# Fitting a helical minibinder to a Pseudonocardia peptidase C39-like domain

How does one helix suit a surface that is crowded with arginines at one end and offers rings, small nonpolar side chains and exposed backbone at the other? That is the problem posed by this site on a peptidase C39-like domain-containing protein from Pseudonocardia. All structures here are computed, and every gain, loss or tie is an estimate rather than a measurement.

Target: MAFVPFTGIDQLLAAHAAALPQPDQMCGPFAARLAVATLSAGPVPELGAFARAAGTTIWPHDLAATRPPGAPPRTDAWSGVDRAAAPDRAGTSAPGVGRAVEELSGGALAAVPASGTWTPDRLRVLLDGLTGTPVVPVANVETGWFVAAGTPAAALEAFLETGDDAGLPGPDWRAGHFVVLYGREDGPAGTLLAVADTYPQLGDRGRHRQPLPRVARALARRRRGTGGIVLVTADGHRGPVTDAVRAAGLRGEWWDNGTPA

Starting binder: SDEDEEEDKRYFKSQYELFKQAVENIVEEYKDNPKFQKAFDDVKKRQDEMYKNPEKLDEFLKAFKQLKKLVKKAEKEKKKQ

Predicted structure:
Amino acid sequence: MAFVPFTGIDQLLAAHAAALPQPDQMCGPFAARLAVATLSAGPVPELGAFARAAGTTIWPHDLAATRPPGAPPRTDAWSGVDRAAAPDRAGTSAPGVGRAVEELSGGALAAVPASGTWTPDRLRVLLDGLTGTPVVPVANVETGWFVAAGTPAAALEAFLETGDDAGLPGPDWRAGHFVVLYGREDGPAGTLLAVADTYPQLGDRGRHRQPLPRVARALARRRRGTGGIVLVTADGHRGPVTDAVRAAGLRGEWWDNGTPA
Amino acid sequence: SDEDEEEDKRYFKSQYELFKQAVENIVEEYKDNPKFQKAFDDVKKRQDEMYKNPEKLDEFLKAFKQLKKLVKKAEKEKKKQ
Repeated sequence: MAFVPFTGIDQLLAAHAAALPQPDQMCGPFAARLAVATLSAGPVPELGAFARAAGTTIWPHDLAATRPPGAPPRTDAWSGVDRAAAPDRAGTSAPGVGRAVEELSGGALAAVPASGTWTPDRLRVLLDGLTGTPVVPVANVETGWFVAAGTPAAALEAFLETGDDAGLPGPDWRAGHFVVLYGREDGPAGTLLAVADTYPQLGDRGRHRQPLPRVARALARRRRGTGGIVLVTADGHRGPVTDAVRAAGLRGEWWDNGTPA
Repeated sequence: SDEDEEEDKRYFKSQYELFKQAVENIVEEYKDNPKFQKAFDDVKKRQDEMYKNPEKLDEFLKAFKQLKKLVKKAEKEKKKQ
């Protein structure tokens, strides 16, 4: 069983560690900035610039329900970011993430949407089709379908051997969320995806592993919009990456995650 | 299905708690402003009604919108100093 990164893992993990913690409700801009930092040679703009380019809106007060247990209350209202009309409308749209990536990389990076009907097989075919192309997948998920980020390594290793995720506990929170996928680990029967999350309290300094079927279900989302993946890559790879999306039976189209664009 | 119905219940509960927290935020910030007191009473009443009867969601959202209008007005007044 060997870990396979999707792109330059040293640069990604360094940028991730330097970016933590996320201000609450800023997961979209955080993920967009992490993707640009991973694929860019020089310094990247501040998180606030990504939030503004993405059209992020925030609920100006602390909302404990939007963050995982153990995440500290937000004490900063982020005066440079627009206010959400309602607490359930706060955050970032998928097209907003894509816009921030392309604008703040100066057009050097492409943001290729992957959406449609998510299944474990389609997610696997997509990721297989991206082999050899440097990509940072930014996943727009419903976190309640993940396994708990603190799931013991032994339980995840058993999943790699058996493919059985039925007994793995869900997390103690649920939200529409953006995370970065940075690699995969294949076992005899199961696949784990490596997640760089926006909260250092989740897993090991914001890094956790998720069964591929749980990620597919988290992408499917049912309530208040759908999920998808923003595939961030060099602009010259837009064609091949879009081809991989279509070959997986997915759509190269943006999706409505319930947050206003 | 049973999975779908349980997810719908969890979704409603999460929305209820999200809006309850949002109302508490506004109450704490504006508790000393007498212009807010009637709006606070109305939104808390509608929140309690919605908890007992989810079909009352629209009436709660109307009360929440009125509360938000007062917040916007108060924020404009702060900006004028």

The 81-residue binder lays its first helix across the site. Its acidic N-terminal end meets the target's R174, R217, R222 and R223, while later turns, joined by helix 3, cover the target's W59, L63 and P87. Below, swapped residues belong to the binder and their partners to the target. The starting design is the first running best.

1. The first candidate is F64->Y, on helix 3, where the phenylalanine rests against W59 and P87. One would expect this variant to bind far more weakly than the running best, so it is dropped. The model finds no reliable placement for it, leaving no contacts to inspect. Perhaps this nonpolar patch cannot accommodate a hydroxyl.

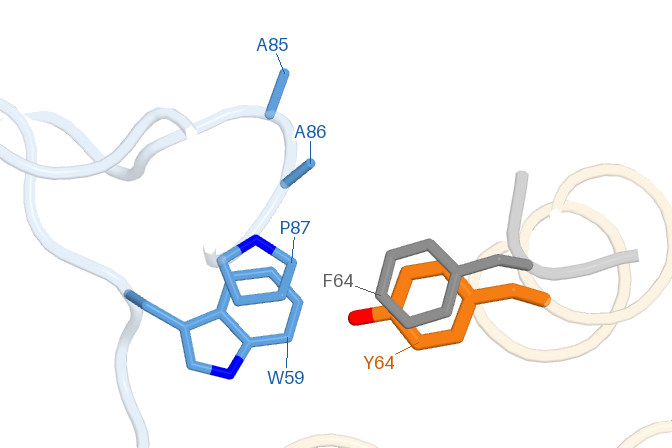
F64->Y near target W59, A85, A86 and P87, with the old side chain gray, the new one orange and target residues blue. Dashes in these pictures mark polar contacts in a single prediction; only those that persist from model to model count as bonds in the text.

2. Next comes E7->H + K68->Y. E7 touches W145 and forms a salt bridge with R174, while K68, on helix 3, leans on W59. With both swaps, the predicted association seems to hold, and neither is kept. H7 hydrogen-bonds to E142 and W145, and Y68 adds contact with A85 and the backbone of A84. These gains may merely offset the lost salt bridge and the hydrogen bonds that binder Q15 and N25 give up.

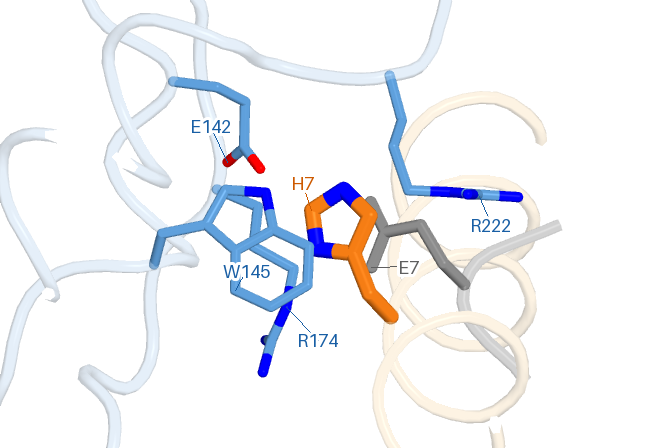
E7->H beside target E142, W145, R174 and R222.

3. Q21->E alters a helix 1 residue that lies against L63. As a result, predicted affinity increases, and this candidate becomes the running best. E21 keeps L63, adds A64 and hydrogen-bonds to the backbone of A64 and A65. A carboxylate is a good acceptor for exposed backbone NH groups, which plausibly explains the gain. Meanwhile, binder E7 switches its salt bridge from R174 to R222.

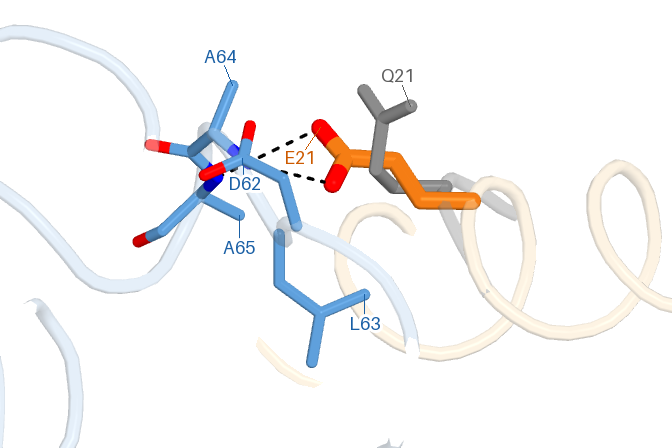
Q21->E alongside target D62, L63, A64 and A65.

4. E7->W replaces the glutamate that now pairs with R222 and touches W145. One would expect the variant to bind about as tightly as the running best, which stays. The indole spreads over E142, G144, W145, R174 and R222, so broad packing apparently compensates for the missing charge pair.

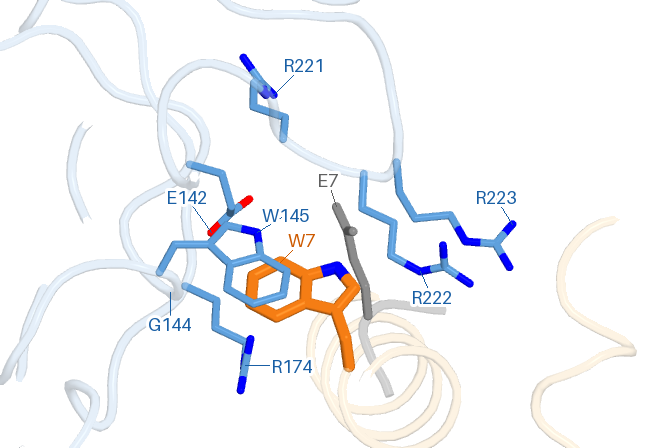
E7->W among target E142, G144, W145, R174 and R222.

5. E7->D + Q15->M shortens that same glutamate and replaces a helix 1 glutamine that hydrogen-bonds to D88. With this pair, the modelled association seems to improve, and both swaps enter the running best. D7 bridges R174 and R222 together, M15 lies against D88, and binder R10 gains hydrogen bonds to the backbone of P171 and W173. The shorter acid may fit better between the arginines, but neither swap is tried alone, so the credit cannot be divided.

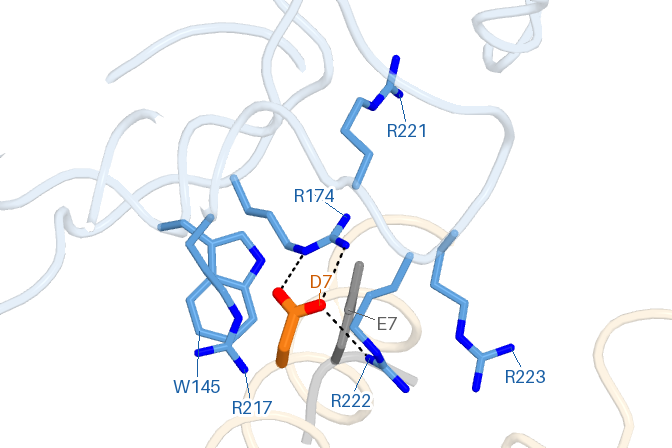
E7->D near target W145, R174, R217 and R222.

6. F12->H changes a helix 1 ring that sits against R223. Predicted affinity decreases as a result, and F12 stays. The histidine hardly reaches R223, and binder N25 loses its hydrogen bond to W59. A smaller, more polar ring is probably a poorer surface for the arginine to lie on.

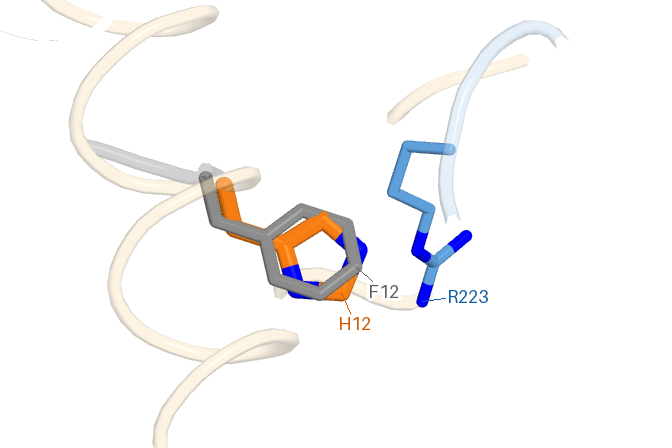
F12->H next to target R223.

7. In A22->L + F64->L, both original residues contact W59 and P87, and F64 also reaches A86. One would expect much weaker binding than for the running best, and the pair is discarded. No trustworthy arrangement of the complex emerges. Leucine might crowd position 22, underfill position 64, or both.

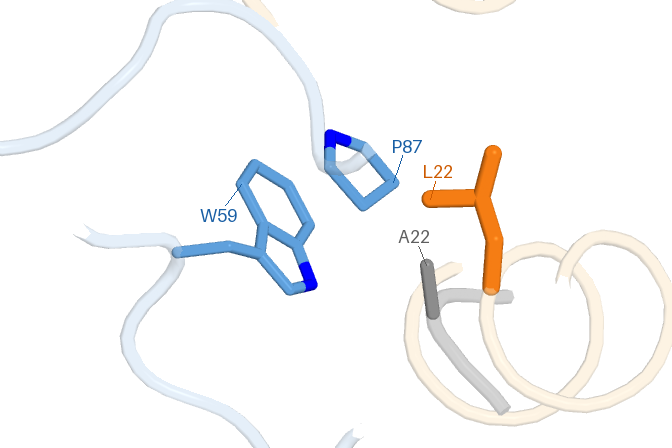
A22->L facing target W59 and P87.

8. F19->Y adds a hydroxyl to the helix 1 ring covering P87 and D88. With it, the computed association seems to hold, so the running best is unchanged. Y19 preserves the packing and hydrogen-bonds to D88, while binder R10 loses its backbone partners. The new bond may only repay the cost of taking these polar groups out of water.

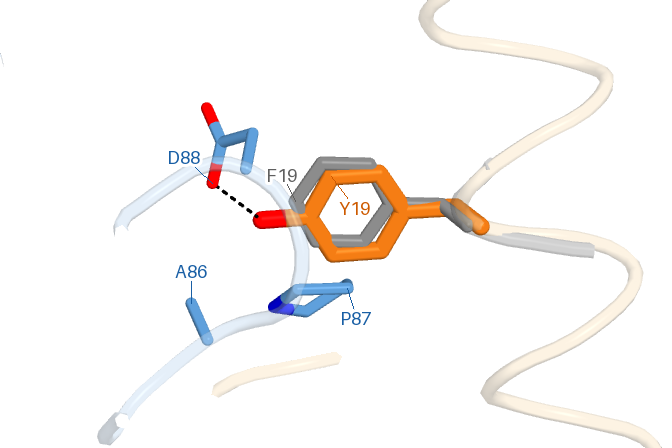
F19->Y beside target A86, P87 and D88.

9. N25->Q lengthens a helix 1 amide that hydrogen-bonds to W59 and touches H61. As a result, predicted affinity increases, making this the new running best. Q25 retains both contacts and also bonds to the backbone of D62. The extra methylene likely lets the amide reach both polar partners comfortably.

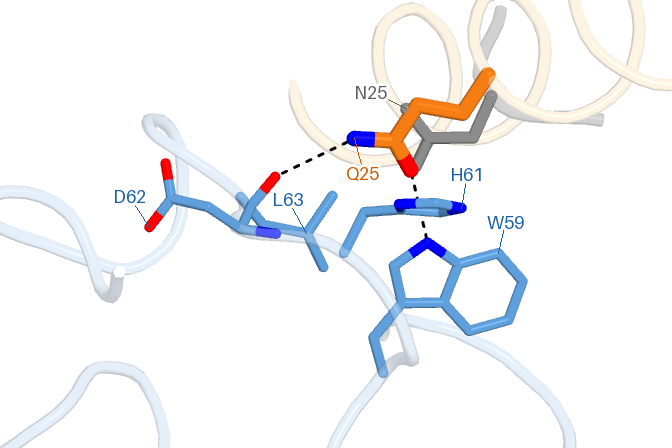
N25->Q with target W59, H61, D62 and L63.

10. D4->Y removes an acid near the N-terminus that pairs with R217 and R222. One would expect this candidate to bind about as tightly as the running best, and it is not adopted. Y4 lies against W145 and R222, with a hydrogen bond from its backbone to R222. As at position 7, aromatic packing seems able to stand in for salt bridges.

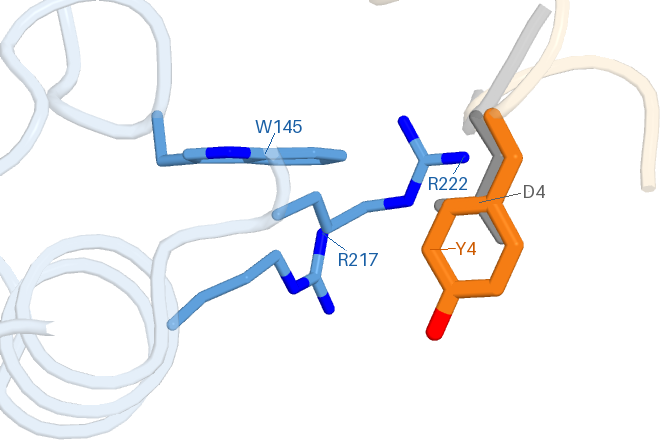
D4->Y near target W145, R217 and R222.

11. F12->E puts an acid in place of the ring resting on R223. With this swap, the predicted association seems to deteriorate, and the phenylalanine remains. E12 only grazes R223 and forms no salt bridge. Taken with the histidine result, this suggests that the position needs nonpolar bulk, even beside a positive charge.

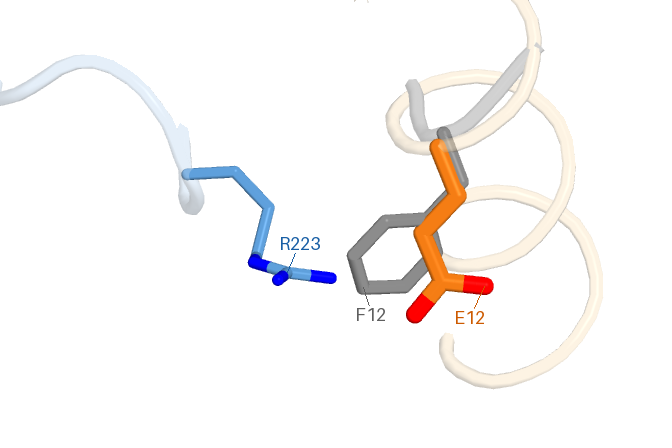
F12->E next to target R223.

12. Q25->L + K68->L replaces the amide bonded to W59 and D62, along with a lysine now touching A85. Modelled affinity decreases as a result, and both swaps are left behind. L25 keeps only its H61 contact, L68 shifts to W59, and binder R10 lets go of P171 and W173. Leucine's inability to make the hydrogen bonds of Q25 is a plausible cause, though neither swap is isolated.

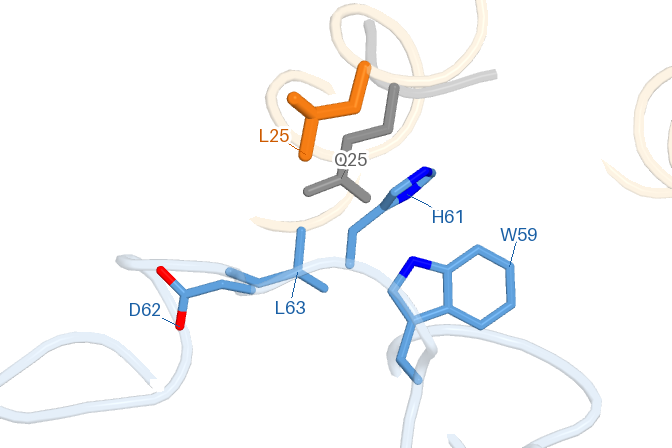
Q25->L with target W59, H61, D62 and L63.

13. F19->Y + Q66->E combines a swap over P87 and D88 with one at a helix 3 position that has no lasting target contact. One would expect binding about as tight as that of the running best, which carries on unchanged. Y19 again hydrogen-bonds to D88 without evident benefit, and E66 also stays clear of the target.

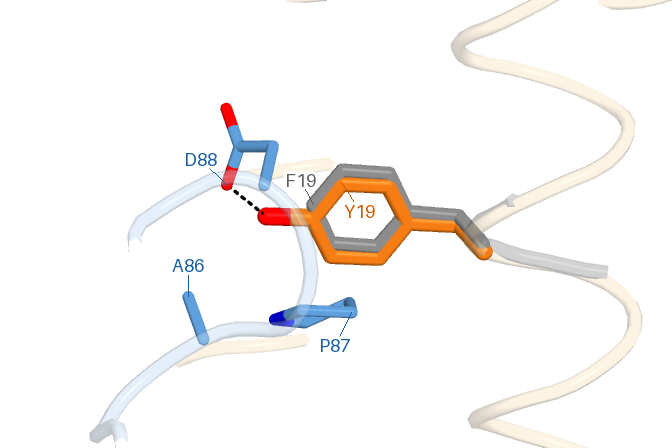
F19->Y near target A86, P87 and D88.

14. L18->F enlarges a helix 1 residue nestled among L63, A65, P87 and D88. With it, the predicted association seems to deteriorate sharply, so L18 is retained. F18 trades L63 for T66, and farther away binder E3 loses W145 while binder R10 loses G144 and P171. The rigid ring may fit badly enough to shift the whole helix.

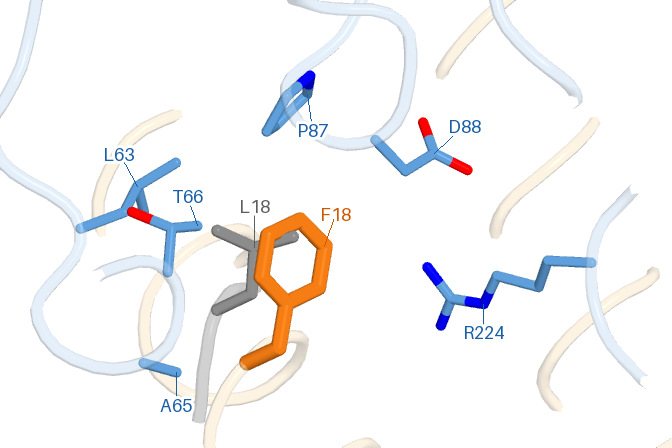
L18->F among target L63, A65, T66, P87 and D88.

15. R10->F + Y11->E changes neighbours on helix 1. R10 bonds to the backbone of G144, P171 and W173 and touches R174, while Y11 lies against R174 and R223. As a result of the pair, predicted affinity falls steeply, and neither swap is kept. F10 retains only R174, E11 only R223, and binder E3 and D4 shed contacts too. Losing both hydrogen-bond donors and aromatic packing probably loosens this end, though each swap's share is unknown.

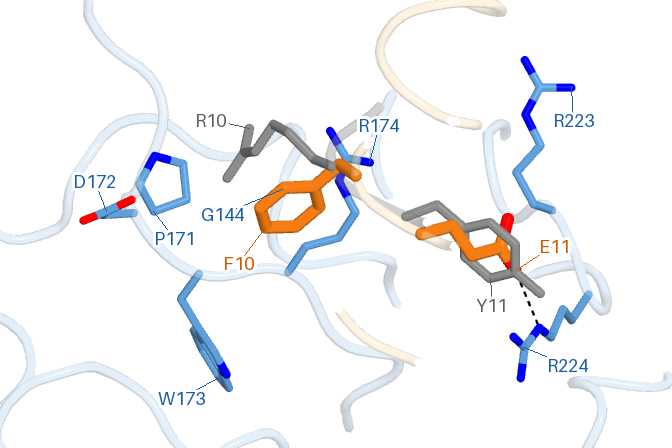
R10->F + Y11->E near target G144, P171, W173, R174 and R223.

The best design overall is candidate 9, carrying E7->D + Q15->M + Q21->E + N25->Q. It is predicted to bind far better than the start, with a confidently modelled interface.

Final binder: SDEDEEDDKRYFKSMYELFKEAVEQIVEEYKDNPKFQKAFDDVKKRQDEMYKNPEKLDEFLKAFKQLKKLVKKAEKEKKKQ

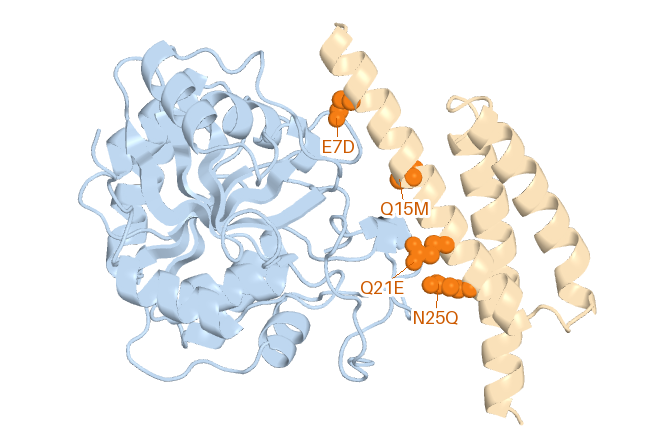
The whole final complex, with the target pale blue, the binder pale orange and side chains that differ from the start as orange spheres.

What does this target want? Against its arginines, the predictions favor acids at binder positions 3, 4, 7 and 8, although an aromatic at 4 or 7 does about equally well. They also favor keeping R10 and Y11 together, and phenylalanine over histidine or glutamate at 12. D7 and M15 are supported only as a pair.

Across the target's W59, L63 and P87, the predictions favor a close nonpolar fit from binder L18, A22 and F64, with either phenylalanine or tyrosine at 19. Beside that patch, binder E21 and Q25 supply the polar groups that reach the target's backbone. The main things to avoid are phenylalanine at 18, tyrosine at 64, leucines at 22 and 64 together, and the R10->F + Y11->E pair.